Interviewer: The target is a DUF4913 domain-containing protein from Streptomycetaceae.

Target sequence: MEEVLAVHRLLAQWAGFVAGVEDGYCWCAPEYHNDMACRDGLAEVWSALPAEPAAALRPVLDRWDARFRAATVPWPGHEEDVRWWRGRIPRLLEAEPGEPLSRGWPHGWDMMPFPRPDGVRVER

Starting antibody Fv, numbered sequentially along each chain: VH: QVQLVQSEAEVKKPGSSVKVSCKASGGRFKNYDASWVRQAPGQGLEWMGGILAYVGITNYAQKFQGRVTITADKSTSTAYMELSSLRSEDTAVYYCARPKQKKIFFSRLRFPYWGQGTLVTVSS VL: DIQMTQSPSSLSASVGDRVTITCRASQSVNNNLNWYQQKPGKAPKLLIYAAGLLRSGVPSRFSGSGSGTDFTLTISSLQPEDFATYYCQQSYSSTTTFGQGTKVEIK

Folding the sequences together gives this model.
Amino acid sequence: MEEVLAVHRLLAQWAGFVAGVEDGYCWCAPEYHNDMACRDGLAEVWSALPAEPAAALRPVLDRWDARFRAATVPWPGHEEDVRWWRGRIPRLLEAEPGEPLSRGWPHGWDMMPFPRPDGVRVER
Amino acid sequence: QVQLVQSEAEVKKPGSSVKVSCKASGGRFKNYDASWVRQAPGQGLEWMGGILAYVGITNYAQKFQGRVTITADKSTSTAYMELSSLRSEDTAVYYCARPKQKKIFFSRLRFPYWGQGTLVTVSS
Amino acid sequence: DIQMTQSPSSLSASVGDRVTITCRASQSVNNNLNWYQQKPGKAPKLLIYAAGLLRSGVPSRFSGSGSGTDFTLTISSLQPEDFATYYCQQSYSSTTTFGQGTKVEIK
């Protein structure tokens, strides 16, 4: 029972994060990495679910994972990780009007070790 | 440029109600989430509650439970706050404040966008 | 609700001074702590989010630090436009709360 409630909470957090990324992620890269902690938690606790709740919740997880993949592009040169979501960058970043970009990046993303990839758009 | 424009100042009698509006315009404004924050003369900021319009959920600070109702109208990009059973201590400037991203949970609320404020004066 | 207590309630300072404002939460808010500046007759302006991350367009003389329960806002060299009231806000819980404010006045 506690495992089911934990997974439901984490899945709702994942859904909220993914919806936000789809609309244009507006915070810095460190915050983006912090936001993904809910998906780390999902992966950790999923194996403790009883079979019936796991079967019921799997389609919901798969839908949100698919939406996240669609809203993101691969990290350039990313090594394969069990936590595949950690190797993804939002397709759409929001910036303030007139904000200068650094190697294509908006404020808070300029610490990235590469220029902004072609698949990542910045909206002002 | 996102702009939040609130309704005009009001003078109300004790025991009555007030409804303040907040209309969003400009920019790429798809987010109808809104919070209401008030500030009595010479006092600090006080979050009253908000609406997460994407999921249709409201939450209110305990102090205002039962007296405040927050709604949103997608067709007009307008949020509303209604406060009932007014008392003299409800005299304040009422601000609407909005997050940049769609929200599913009330945690991590941050307010980059604010209306100009609406003075509500409650006097006999 | 999580109570946020700012210190001091007010301070007087001269242009060029280093100013430090503190904010204490009644329980851990991790790094979910934001800072706002408000000038008289104006709406608040978001300066810093996630404890220490500057919003785009905010001058680099502003900095934030802390985690858990204890947070600081620092203005390294106070400018004339920085005389204002500053508020912290915890955004950890579903019922966000503000500190009572710190008024920074000209000496």

Designer: All structures and binding effects here come from prediction, not measurement.

Interviewer: In the model, does light Tyr49 to Leu tighten or loosen the complex?

Designer: It loosens it greatly, leaving no reliable pose. This framework tyrosine lies against target Trp27 and Cys28 and hydrogen-bonds to the Cys28 backbone. Leucine has neither ring nor hydroxyl, which probably explains the loss.

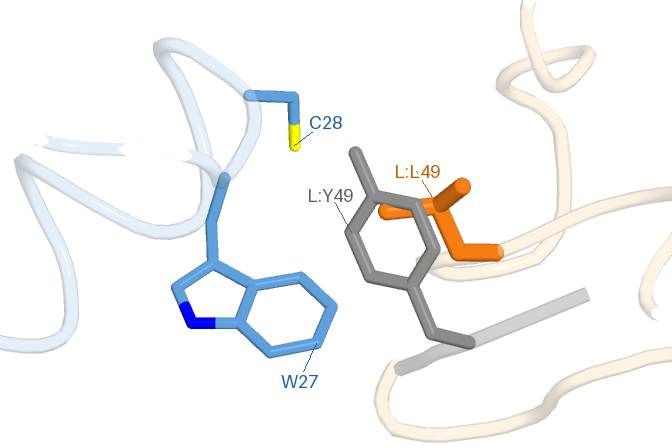
Light Tyr49 to Leu beside target Trp27 and Cys28, with the old side chain gray, the new orange and target residues blue. Only one of the repeated predictions is pictured each time, with dashes for its possible hydrogen bonds; the text counts only contacts that most of the models share.

Interviewer: With heavy Arg28 to Tyr and light Arg55 to Lys, would predicted binding suffer?

Designer: Yes, badly. The arginines, in CDR-H1 and CDR-L2, form salt bridges with target Glu123 and Glu96, respectively. Tyrosine drops the charge and lysine shortens its reach, but the variant has no dependable pose, and either swap could be responsible.

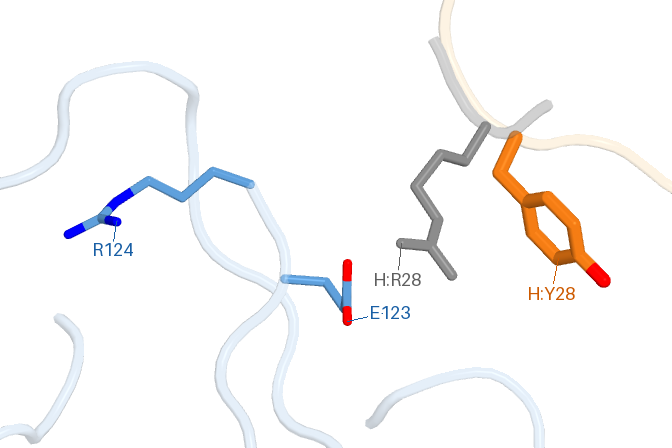
Heavy Arg28 to Tyr, laid onto the earlier pose near target Glu123 and Arg124.

Interviewer: Does the variant with heavy Ile104 to Tyr and light Ser56 to Tyr outperform the starting design in predicted binding?

Designer: Yes, and it becomes the current lead. In CDR-H3, heavy Tyr104 keeps isoleucine's contact with target Gly16 and adds Ala19. In CDR-L2, light Tyr56 gives up serine's hydrogen bond to target Glu99 but spreads across Glu96, Glu99, Pro100 and His107. Both rings cover more surface, so either may contribute.

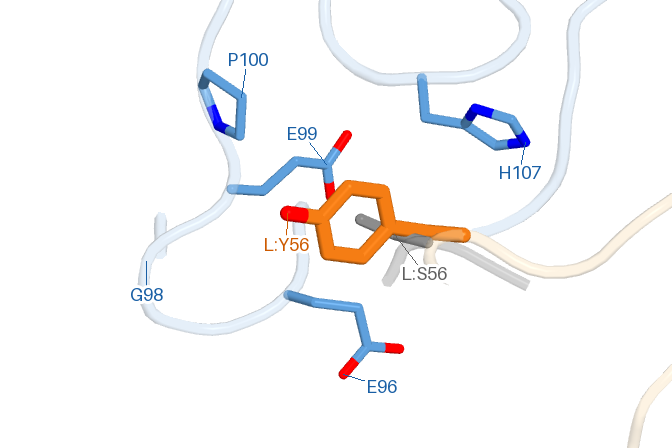
Light Ser56 to Tyr among target Glu96, Glu99, Pro100 and His107.

Interviewer: How would light Tyr56 to Arg change modelled engagement with the target?

Designer: It weakens it sharply. Arginine gains a salt bridge to target Glu99 but loses Pro100, and neighboring light Arg55 loses its bridge to Glu96. Matching the loop's negative charge apparently cannot replace the ring's fit.

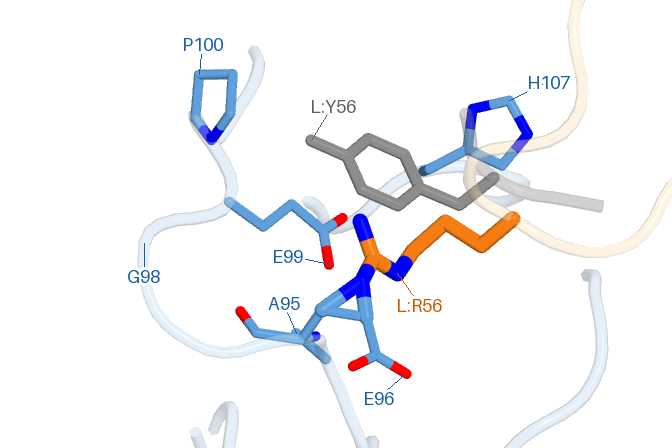
Light Tyr56 to Arg near target Glu96, Glu99, Pro100 and His107.

Interviewer: Is the computed complex tighter or looser with light Tyr56 to Thr?

Designer: Looser. Threonine still meets target Glu96, Glu99 and His107 but misses Pro100. Aromatic rings stack well against proline, which may be part of tyrosine's advantage.

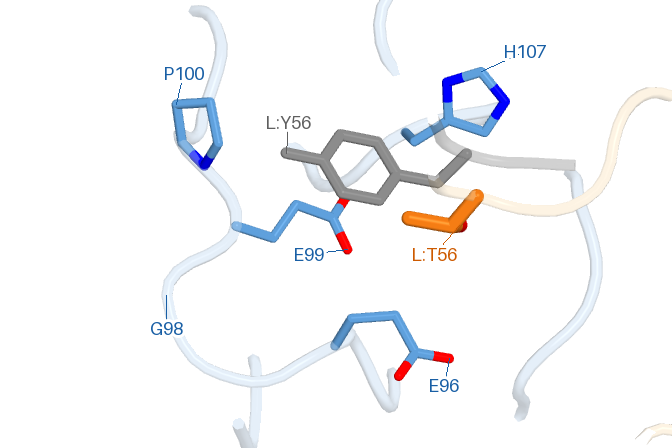
Light Tyr56 to Thr near target Glu96, Glu99, Pro100 and His107.

Interviewer: Would heavy Phe105 to Tyr with heavy Arg110 to Thr hurt predicted binding?

Designer: Yes, severely, and no convincing pose emerges. In CDR-H3, Phe105 rests on the target helix at Ala12 and Gln13, while Arg110 lies against target Trp27 and pairs with Glu31. Threonine cannot make that salt bridge, though the added hydroxyl at 105 could also be costly.

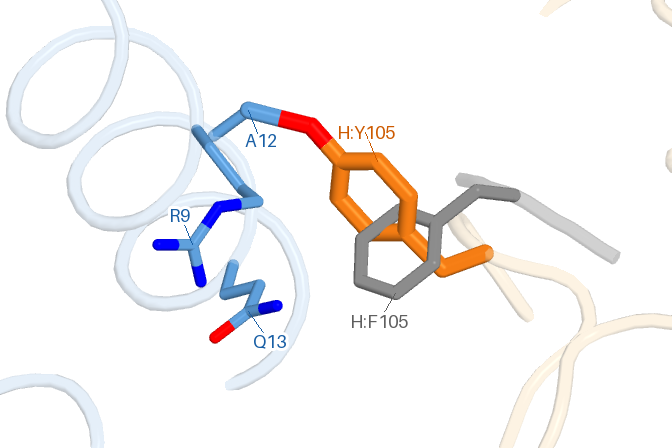
Heavy Phe105 to Tyr beside target Arg9, Ala12 and Gln13.

Interviewer: Does pairing heavy Arg108 to Thr with light Leu54 to Val beat the current lead in the model?

Designer: No, it underperforms. Heavy Arg108 bridges target Glu31 and Asp35, whereas threonine makes no lasting contact. Light 54 goes from a backbone hydrogen bond with target His107 to merely grazing it. Both losses plausibly matter.

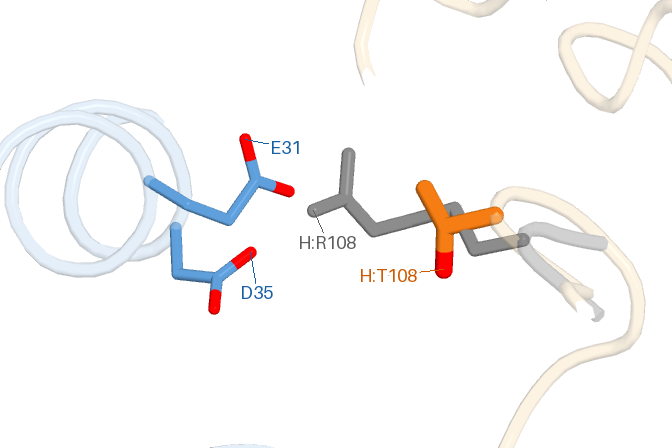
Heavy Arg108 to Thr near target Glu31 and Asp35.

Interviewer: What does heavy Arg110 to Lys do to predicted engagement?

Designer: It strengthens it, and this variant is now the current lead. Lysine keeps both the packing on target Trp27 and the Glu31 salt bridge. Elsewhere, heavy Arg28 gains a bridge to target Glu123 while light Arg55 loses its bridge to Glu96. The local contacts don't explain the improvement.

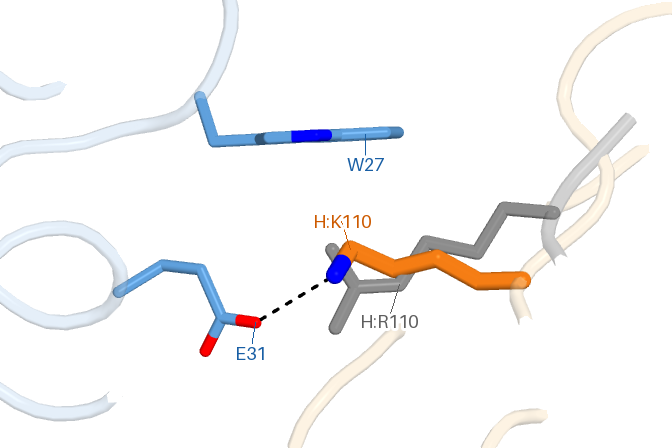
Heavy Arg110 to Lys against target Trp27 and Glu31.

Interviewer: Do heavy Gln101 to His and heavy Phe105 to Ile tighten or loosen the modelled complex?

Designer: They tighten it greatly, and both carry forward. Like glutamine, heavy His101 sits against target Gly20, Tyr25 and Cys26, but it hydrogen-bonds to the backbone of Cys26 instead of Gly20 and Gly24. Heavy Ile105 keeps target Gln13 and adds Arg9, and heavy Ser107 gains a hydrogen bond to Gln13. CDR-H3 seems better seated, though I can't divide the credit.

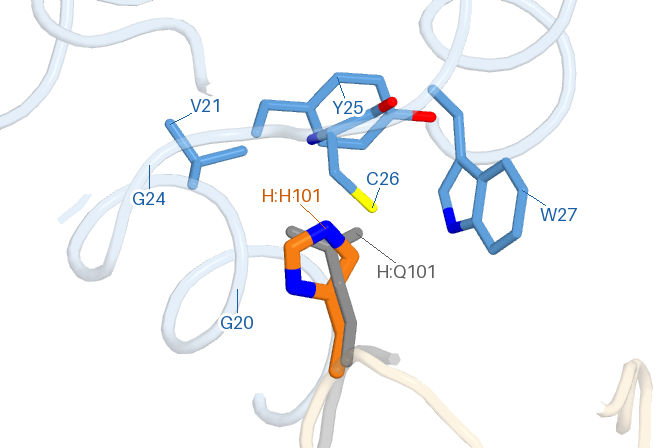
Heavy Gln101 to His beside target Gly20, Gly24, Tyr25 and Cys26.

Interviewer: If heavy Lys100 to Pro were made, would computed binding suffer?

Designer: Yes, drastically, with no trustworthy pose. Lysine runs along target Cys26 and forms a salt bridge with Glu94. Proline removes that charge and restricts the backbone, possibly distorting CDR-H3.

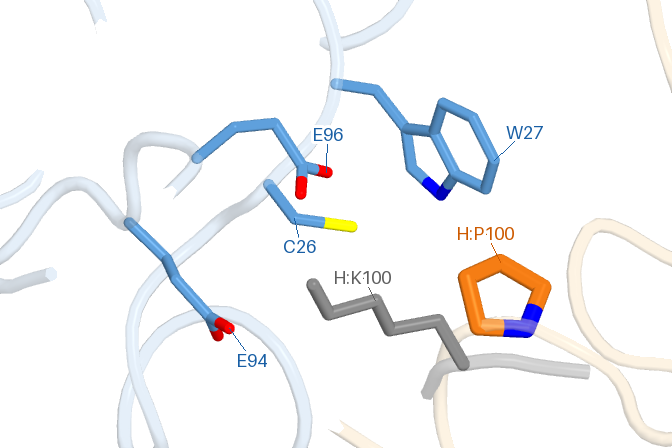
Heavy Lys100 to Pro, laid onto the earlier pose near target Cys26 and Glu94.

Interviewer: Is the variant with heavy Arg28 to Ser and heavy Lys30 to Gln predicted to outperform the current lead?

Designer: No, it falls short. Arg28 bridges target Glu94 and Glu123, and serine holds neither. Gln30 reaches target Asp23, where lysine had no stable contact, but that apparently doesn't make up for the lost charge pairing.

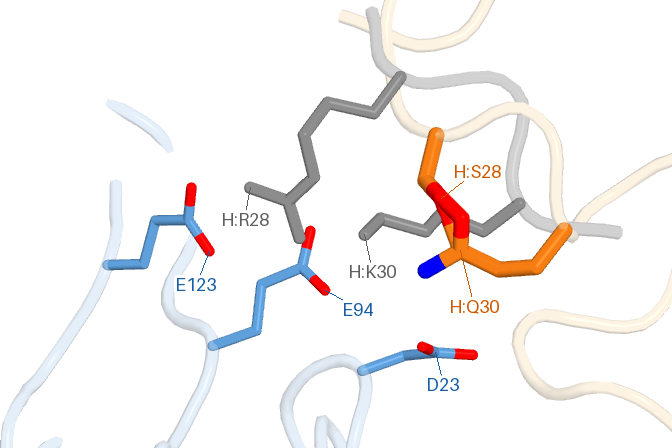
Heavy Arg28 to Ser and Lys30 to Gln near target Asp23, Glu94 and Glu123.

Interviewer: How would heavy Lys102 to Ser with heavy Ser107 to Glu change modelled engagement?

Designer: It becomes far weaker. Glu107 keeps the hydrogen bond to target Gln13 and adds a salt bridge with Arg9. But position 102 loses its bridge to target Asp23 and only brushes Gly16, while heavy His101 loses its Tyr25 contact and Cys26 hydrogen bond. The new bridge seems to be outweighed by a looser hold along the loop.

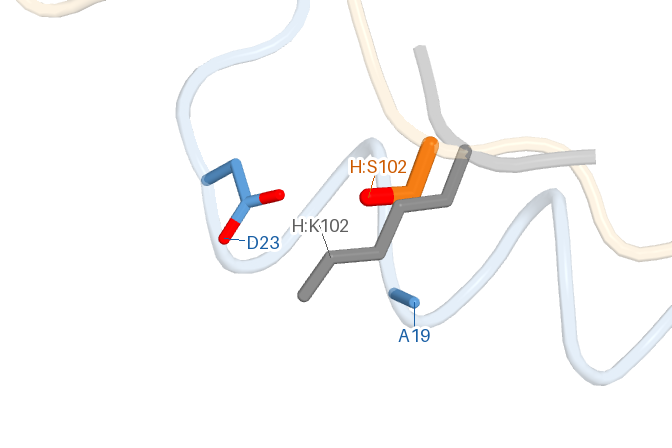
Heavy Lys102 to Ser near target Ala19 and Asp23.

Interviewer: In the model, do heavy Lys102 to His and light Tyr49 to Trp tighten or loosen the complex?

Designer: They loosen it greatly, and the pose becomes uncertain. Mostly neutral histidine is a poor substitute for lysine opposite target Asp23. Tryptophan is bulkier than tyrosine and lacks its hydroxyl, so it may not fit against target Trp27, Cys28 and Glu31. Either could be the cause.

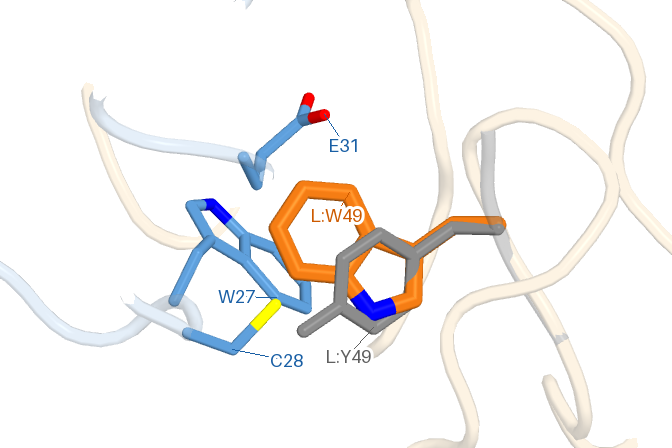
Light Tyr49 to Trp, laid onto the earlier pose beside target Trp27, Cys28 and Glu31.

Interviewer: Would predicted binding suffer from heavy Ile105 to Asn with heavy Arg108 to Gly?

Designer: Yes, markedly. Isoleucine's packing on target Arg9 and Gln13 gives way to faint contact with Ala12 and Gln13. Glycine abandons arginine's bridges to target Glu31 and Asp35 and its contact with Asn34. CDR-H3 probably loses its grip in both places.

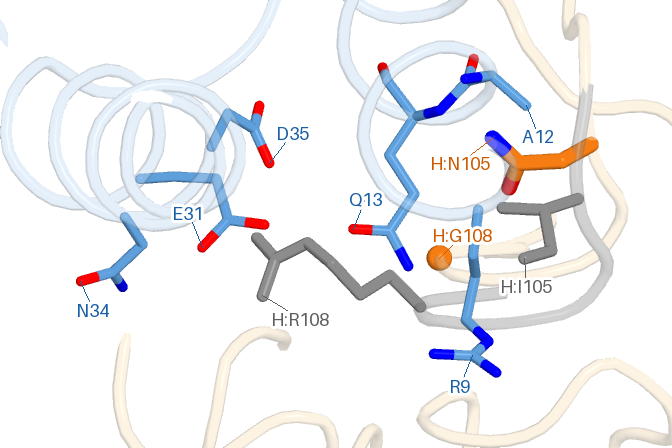
Heavy Ile105 to Asn and Arg108 to Gly near target Arg9, Gln13, Glu31 and Asp35.

Interviewer: Does the variant with heavy Tyr104 to Met and light Tyr56 to Asn bind better in the predictions?

Designer: No, it performs about the same, so the current lead stays. Methionine keeps target Ala15, Gly16 and Trp64, and heavy Ile105 picks up the Ala12 contact it drops. Asparagine keeps target His107 and hydrogen-bonds to Glu99, though it loses Glu96 and Pro100, and light Leu54 loses its hydrogen bond to His107. Neither ring looks indispensable, although one swap could be offsetting the other.

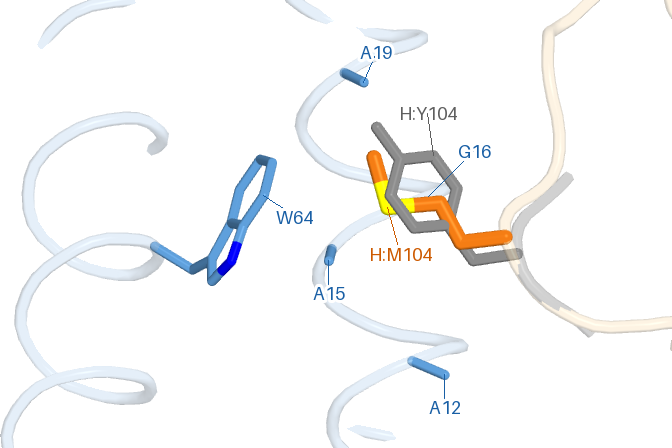
Heavy Tyr104 to Met among target Ala12, Ala15, Gly16 and Trp64.

Interviewer: How do light Tyr49 to Asp and light Tyr56 to Glu affect computed engagement?

Designer: They weaken it severely, leaving no credible pose. Both replace a well-packed ring with a negative charge, near target Glu31 for position 49 and near Glu96 and Glu99 for 56. Repulsion and lost packing are likely reasons.

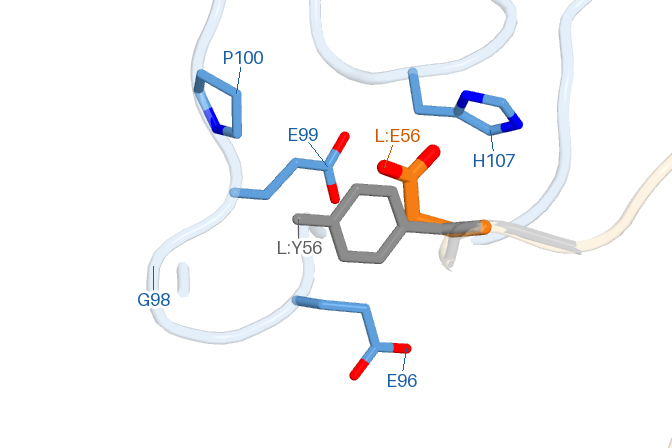
Light Tyr56 to Glu, laid onto the earlier pose near target Glu96, Glu99, Pro100 and His107.

Interviewer: Does heavy Lys102 to Ser alone tighten or loosen the modelled complex?

Designer: It loosens it. The salt bridge to target Asp23 goes, serine only skims Gly16, and heavy Ile105 slips off Arg9. This isolates the value of Lys102. The drop is smaller than with heavy Glu107 included, suggesting that glutamate added harm there despite its salt bridge.

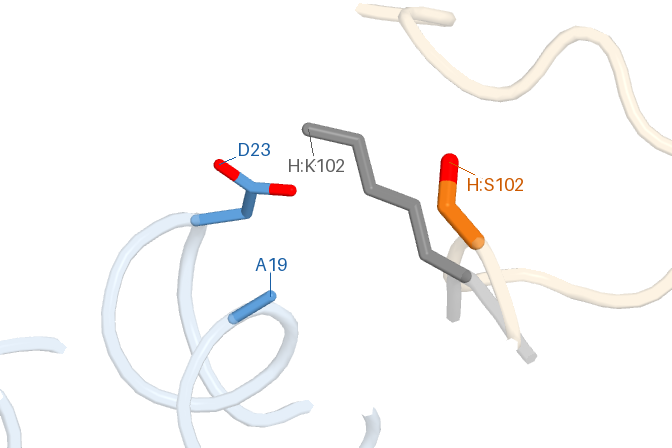
Heavy Lys102 to Ser, made alone, near target Ala19 and Asp23.

Interviewer: Which design is best overall?

Designer: The one carrying heavy Gln101 to His, Ile104 to Tyr, Phe105 to Ile and Arg110 to Lys, plus light Ser56 to Tyr. It is predicted to bind far better than the start, with a confidently modelled interface.

Its sequence: VH: QVQLVQSEAEVKKPGSSVKVSCKASGGRFKNYDASWVRQAPGQGLEWMGGILAYVGITNYAQKFQGRVTITADKSTSTAYMELSSLRSEDTAVYYCARPKHKKYIFSRLKFPYWGQGTLVTVSS VL: DIQMTQSPSSLSASVGDRVTITCRASQSVNNNLNWYQQKPGKAPKLLIYAAGLLRYGVPSRFSGSGSGTDFTLTISSLQPEDFATYYCQQSYSSTTTFGQGTKVEIK

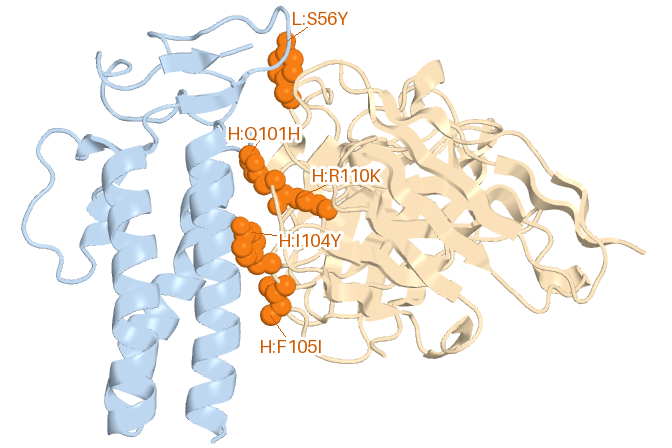
The whole final complex, with the target pale blue, the binder pale orange and side chains that differ from the start as orange spheres.

Interviewer: What does this target want from a binder?

Designer: The predictions favor long, positive heavy-chain side chains facing the target's acids: Arg28 at Glu94 and Glu123, Lys100 at Glu94, Lys102 at Asp23, Arg108 at Glu31 and Asp35, and Lys110 at Glu31.

They also favor close packing. Heavy His101 fits the target backbone around Cys26, while heavy Ile105 and a large, mostly nonpolar residue at 104 cover the helix from Arg9 to Gly16. Light Tyr49 belongs against target Trp27 and Cys28. Light 56 prefers tyrosine to arginine or threonine, though asparagine holds up alongside heavy Met104.

The models argue against removing those positive charges, putting proline at heavy 100, replacing light Tyr49, placing acids beside the target's glutamates, or gaining a salt bridge at the expense of surrounding contacts.